A nanobody against RNA polymerase subunit Rpb6

The target was eukaryotic Rpb6: MGGGEDPDNADPNDDNVVVSGDASAAAAAREAAKNTVTSEKDKKVPNDKRTTTPYMTKYEKARVLGTRALQISGNAPVLIDVEGMTDPLQIAAKELQEKKIPLVVRRYLPDGFYEDWTCEELLT

The starting nanobody, numbered sequentially along its chain, was: DVQLVESGGGLVQPGGSLRLSCAASGDTISNYIMGWYRQAPGKQRELVATITSEGSTYYADSVKGRFTISRDNAKNTVYLQMNSLRPEDTAVYYCNANDDWGPVGEGEYWGQGTLVTVSS

All structures and binding effects described here were computed rather than measured, and may be mistaken.

The first design combined p.Pro103Ile and p.Val104Ser in the binder's CDR3 loop, and it underperformed the starting nanobody in silico. Pro103 had rested against target Ser20, Gly21 and Tyr59, while Val104 had touched target Thr52 and Arg107 and made backbone hydrogen bonds to Ser20 and Gly21. No reliable pose emerged, and neither swap could be blamed alone.

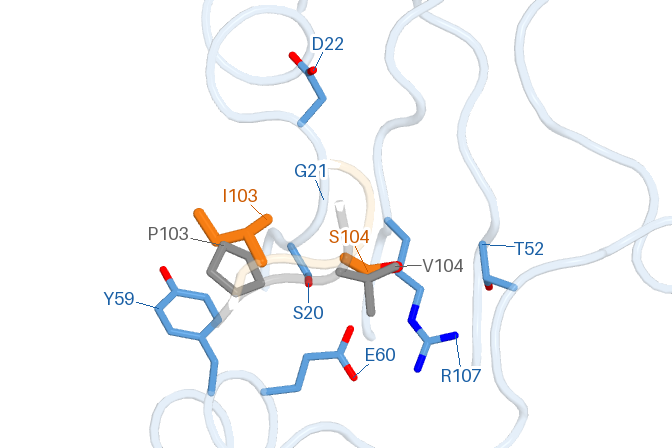
The p.Pro103Ile and p.Val104Ser swaps near target Ser20, Gly21, Tyr59 and Arg107, with old side chains gray, new ones orange and target residues blue. In every panel, a dashed line is a polar contact in that particular model; some don't hold up in repeat predictions, and the text doesn't count them.

With p.Val104Trp, the modelled interface improved, making this the current lead. Tryptophan kept the bond to target Ser20 and the contacts with Thr52 and Arg107, and added packing against target Ser20, Thr53 and Thr57. Its broad ring probably covered enough surface to offset the lost bond to Gly21.

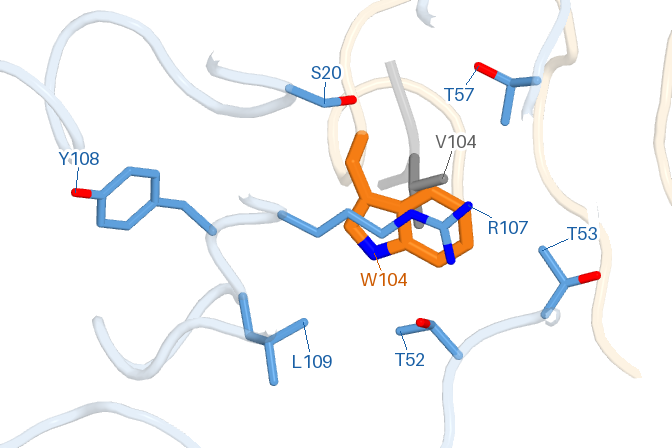
The p.Val104Trp swap among target Ser20, Thr52, Thr53, Thr57 and Arg107.

The CDR3 swap p.Glu108Gln was expected to hurt. Neither side chain held a steady contact with the target. Binder Trp104 gained backbone bonds to target Gly21 and Asp22, while binder Thr50 left target Tyr55, a mixed picture that did not explain the result.

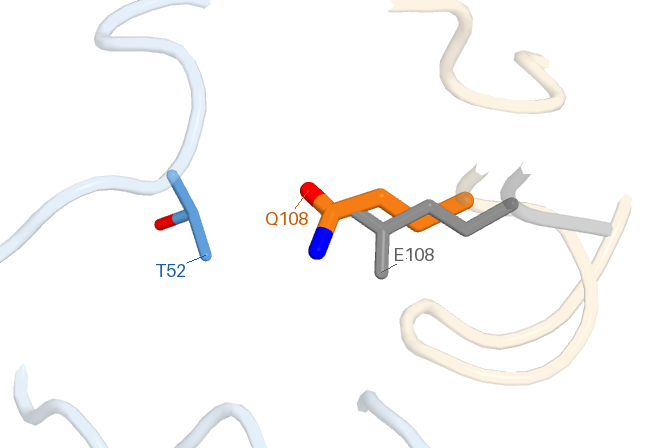
The p.Glu108Gln swap beside target Thr52.

A design combining p.Trp101Tyr, p.Trp104Val and p.Glu108Gln outperformed the current lead in silico and replaced it. In CDR3, Tyr101 lay against target Lys58 as tryptophan had, and added a hydrogen bond to it. The restored Val104 covered less surface, while Gln108 now touched target Thr52 and binder Asn98 reached target Thr53. Tyrosine was a plausible contributor, since the other two residues had each fared worse in earlier comparisons, but its swap was not tested alone.

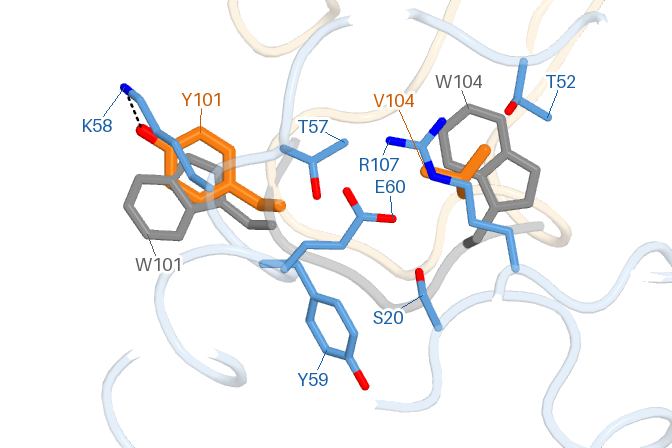
The p.Trp101Tyr and p.Trp104Val swaps near target Ser20, Thr52, Lys58 and Arg107.

The modelled interface deteriorated sharply with p.Thr52Met and p.Gly105Phe. Binder Thr52, in CDR2, had leaned on target Tyr55, and Gly105, in CDR3, had only grazed target Gly21, Asp22, Tyr108 and Pro110. The variant could not be placed reliably. Either larger side chain might have crowded the interface, or the loop might have needed glycine's flexibility.

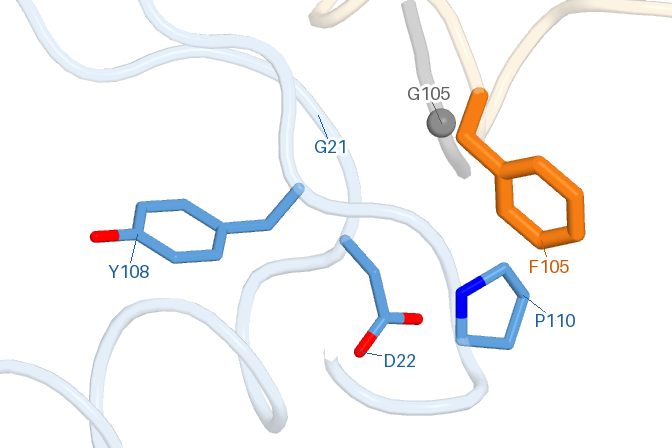
The p.Gly105Phe swap near target Gly21, Asp22, Tyr108 and Pro110.

The CDR3 design p.Asn98Asp underperformed in silico. Asparagine had touched target Thr53, whereas aspartate found no lasting partner, and framework Tyr37 lost its packing against target Thr51. Because the two side chains are similar in size, the cost probably lay in bringing a charge to an uncharged patch.

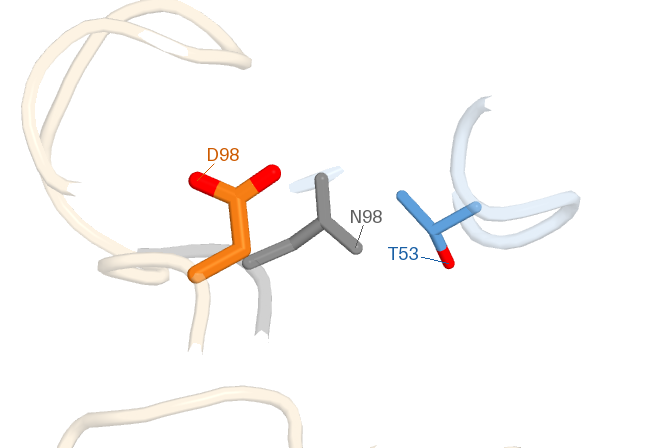
The p.Asn98Asp swap beside target Thr53.

In CDR1, p.Ile33Leu was expected to hurt. Isoleucine had spanned target Thr53 and Thr57; leucine kept Thr57 but traded Thr53 for Tyr55. The two residues are hydrophobic isomers, which suggested that the position of the branch mattered here.

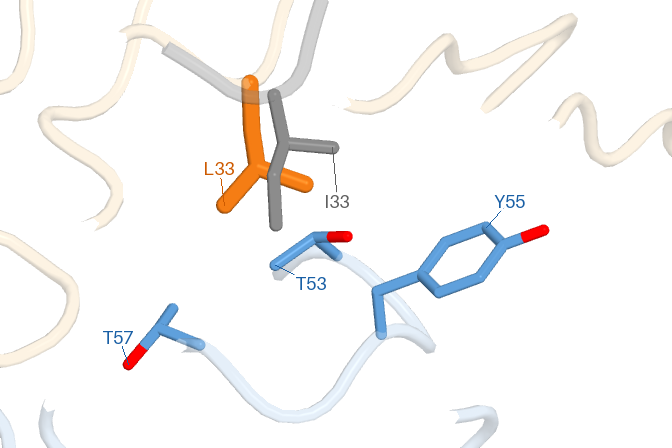
The p.Ile33Leu swap with target Thr53, Tyr55 and Thr57.

The p.Tyr101Asp design roughly matched the current lead in silico and was not kept. Despite its complementary charge, aspartate only brushed target Lys58, and binder Glu54 lost its salt bridge to that lysine. New hydrogen bonds, from binder Asn31 to target Lys58 and from the binder's Gly102 backbone to target Thr57, may have compensated.

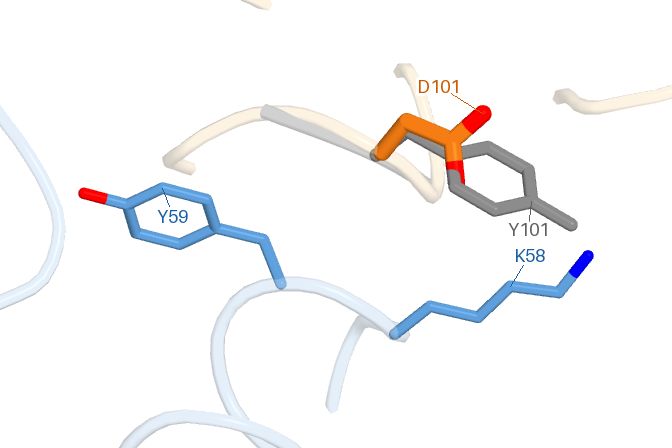
The p.Tyr101Asp swap near target Lys58 and Tyr59.

With p.Tyr101Met, the modelled interface was about as good as before, and tyrosine stayed. Methionine lay against target Lys58 without a hydrogen bond, suggesting that tyrosine's bond was dispensable when a nonpolar chain could pack along the lysine.

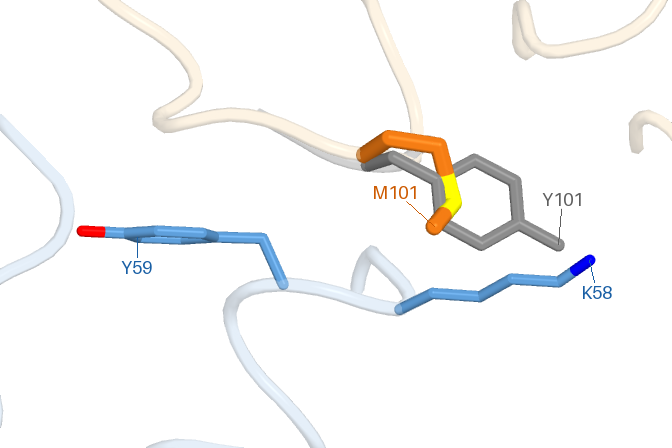
The p.Tyr101Met swap near target Lys58 and Tyr59.

The design carrying p.Ile33Met underperformed in silico. Methionine touched target Thr53 and Tyr55 but gave up Thr57, and binder Asn98 lost contact with target Thr53. Like leucine, it reached only one of the two threonines, which may have been the shared weakness.

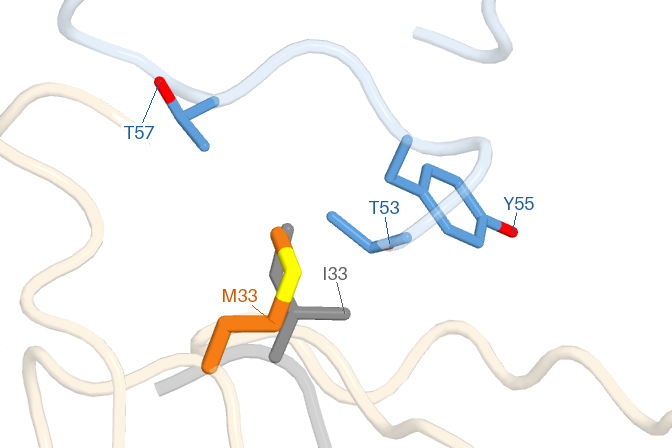
The p.Ile33Met swap with target Thr53, Tyr55 and Thr57.

Together, p.Glu54Gln and p.Pro103Ile were expected to hurt badly. In CDR2, neutral glutamine gave up the salt bridge to target Lys58. Ile103 kept target Tyr59 but lost Ser20 and Gly21, and binder Val104 lost its backbone bond to Ser20. Removing the charge, removing proline's restraint on the loop, or both could have been responsible.

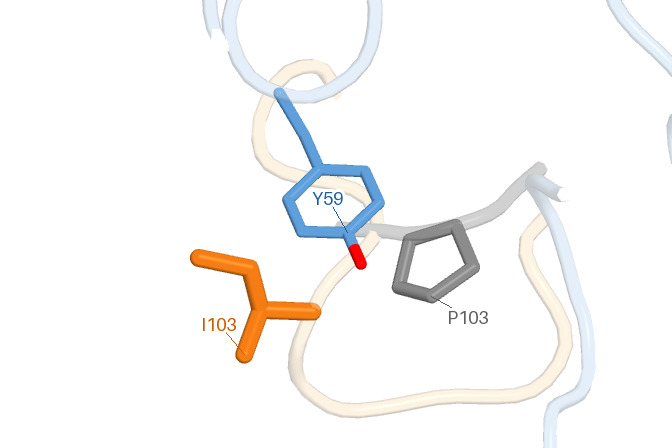
The p.Pro103Ile swap beside target Tyr59, with the old binder laid onto the new pose.

The pair p.Tyr58Lys and p.Asn98Tyr improved the modelled interface, and both entered the current lead. In CDR2, binder Tyr58 had touched target Tyr55 and Leu123; lysine lay against Pro54 and Leu123, presumably using its hydrocarbon stem. Tyr98 covered target Thr52 as well as Thr53. An aromatic ring could suit those threonines' methyl groups, although the two swaps' contributions were not separated.

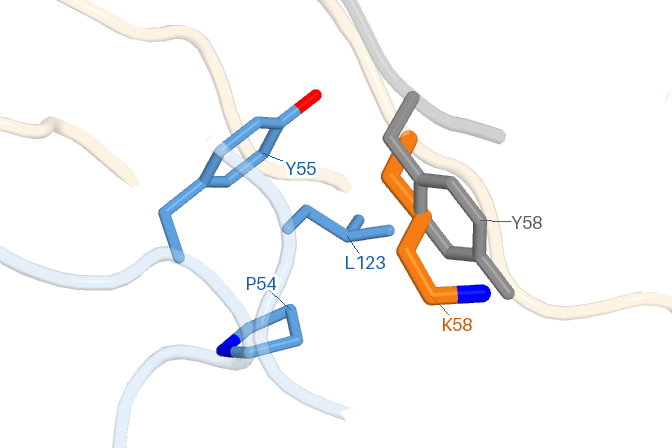
The p.Tyr58Lys swap near target Pro54, Tyr55 and Leu123.

The p.Tyr98Arg design underperformed severely in silico. The ring that had covered target Thr52 and Thr53 was gone, and no dependable pose remained. Taken with the aspartate result, this suggested that the patch disfavored either charge.

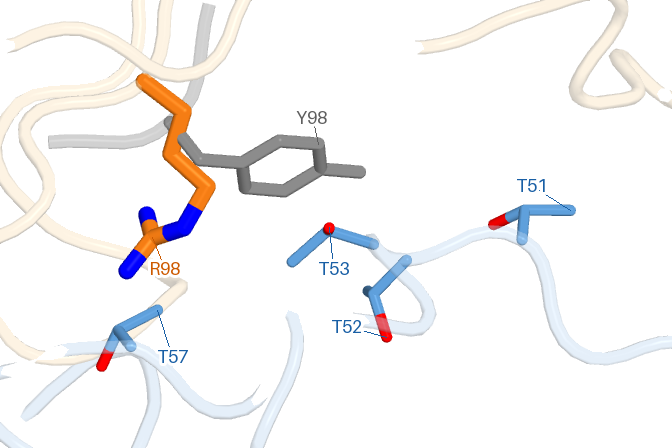
The p.Tyr98Arg swap among target Thr51, Thr52, Thr53 and Thr57.

With p.Ile33Thr, the modelled interface deteriorated greatly, and the pose became too uncertain for contacts to be read. Threonine branches as isoleucine does but is shorter and polar, so it probably lacked the nonpolar surface needed to span target Thr53 and Thr57.

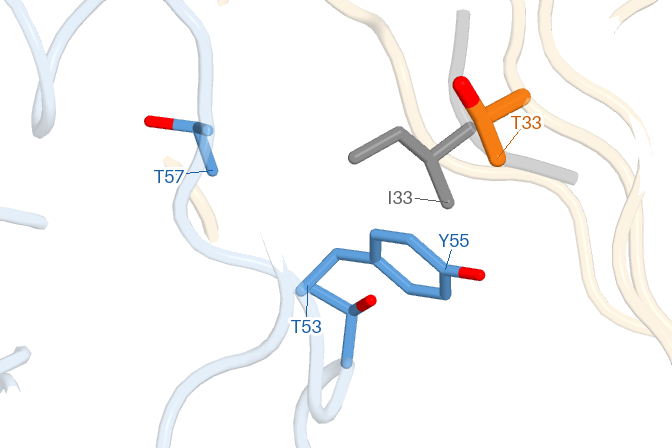
The p.Ile33Thr swap with target Thr53, Tyr55 and Thr57.

The swap p.Tyr101Arg was expected to hurt. Tyrosine had rested on target Lys58, whereas arginine merely skimmed target Tyr59, and binder Ile33 lost target Thr57. Repulsion from the lysine was a reasonable explanation, since neutral methionine and acidic aspartate had been tolerated.

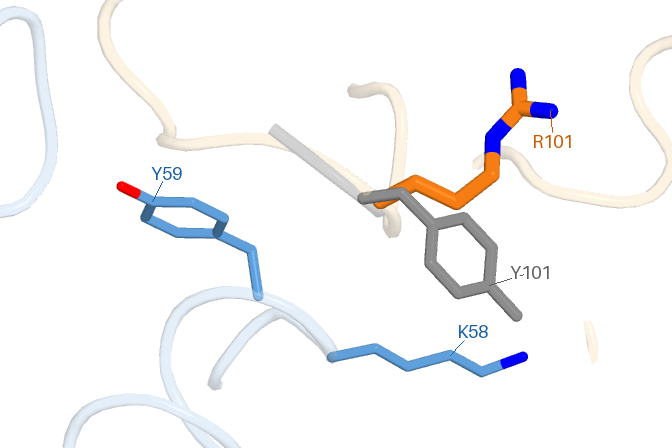
The p.Tyr101Arg swap near target Lys58 and Tyr59.

A design with p.Pro103Gln underperformed in silico. Glutamine retained the contacts with target Ser20, Gly21 and Tyr59 and added a hydrogen bond to the Gly21 backbone, so contacts did not account for the result. Proline's value may have lain in stiffening CDR3.

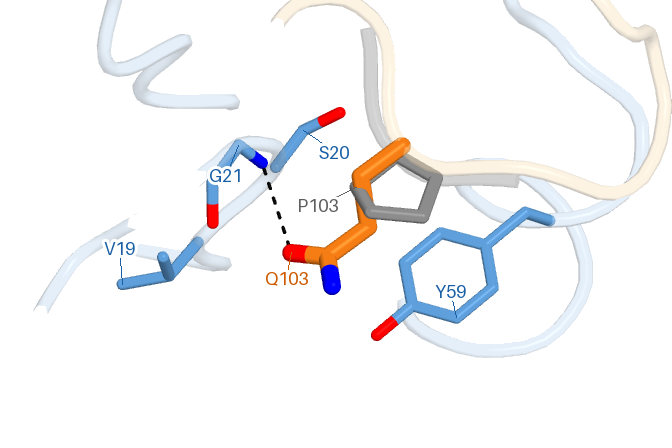
The p.Pro103Gln swap near target Ser20, Gly21 and Tyr59.

The modelled interface deteriorated with p.Tyr98Leu. Leucine held target Thr53 but not Thr52, and binder Ile33 lost target Thr57. Hydrophobicity without the ring's reach appeared insufficient.

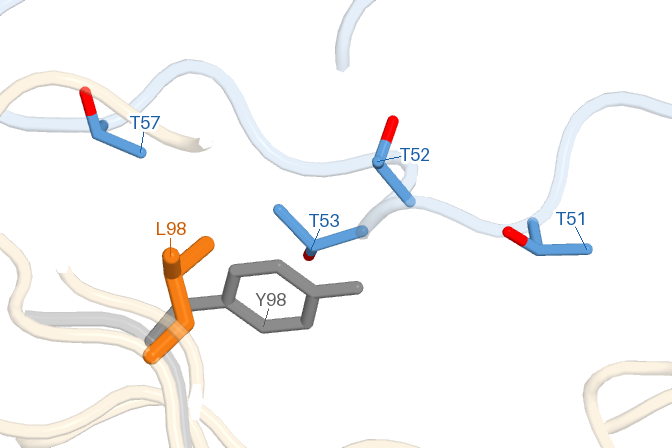
The p.Tyr98Leu swap among target Thr51, Thr52, Thr53 and Thr57.

The CDR2 swap p.Ser56Asp was expected to help and was carried forward. Aspartate lay against target Tyr55, as serine had, and binder Pro103 gained a contact with target Ala23. No new salt bridge appeared, and the local contacts left the gain unexplained.

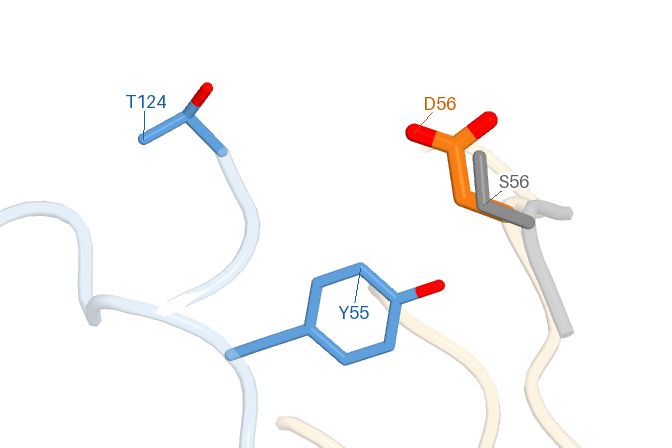
The p.Ser56Asp swap near target Tyr55 and Thr124.

That design was the best overall and far outperformed the starting nanobody in silico. It carried p.Ser56Asp, p.Tyr58Lys, p.Asn98Tyr, p.Trp101Tyr and p.Glu108Gln, and its interface was confidently predicted. Its sequence was: DVQLVESGGGLVQPGGSLRLSCAASGDTISNYIMGWYRQAPGKQRELVATITSEGDTKYADSVKGRFTISRDNAKNTVYLQMNSLRPEDTAVYYCNAYDDYGPVGEGQYWGQGTLVTVSS

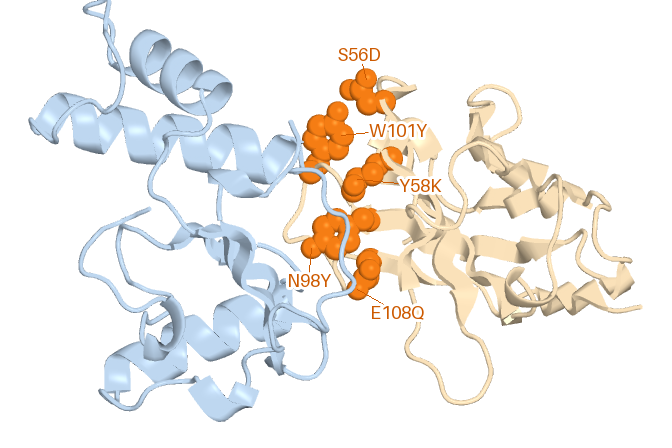
The whole final complex, with the target pale blue, the binder pale orange and side chains that differ from the start as orange spheres.

The predictions favored a binder that covered the target's stretch from Thr51 to Tyr59. Its threonines were best served by uncharged side chains of a particular shape: isoleucine at binder position 33 and tyrosine at 98, with framework Tyr37 hydrogen-bonded to the Thr51 backbone. Binder Leu47, Thr50, Thr52, Asp56 and Lys58 surrounded target Pro54 and Tyr55. The target's own Lys58 took a salt bridge from binder Glu54 and hydrogen bonds from binder Ser53, Asp100 and Tyr101, although methionine or aspartate at 101 did about as well. Proline was preferred at 103. Tryptophan helped at 104 in one setting, but the best design carried valine.

The predictions disfavored a charge or a leucine at binder position 98, arginine at 101, and every tested replacement of Ile33 or Pro103. Enlarging binder positions 52 and 105 and neutralizing Glu54 also looked risky, though those swaps were seen only in combinations.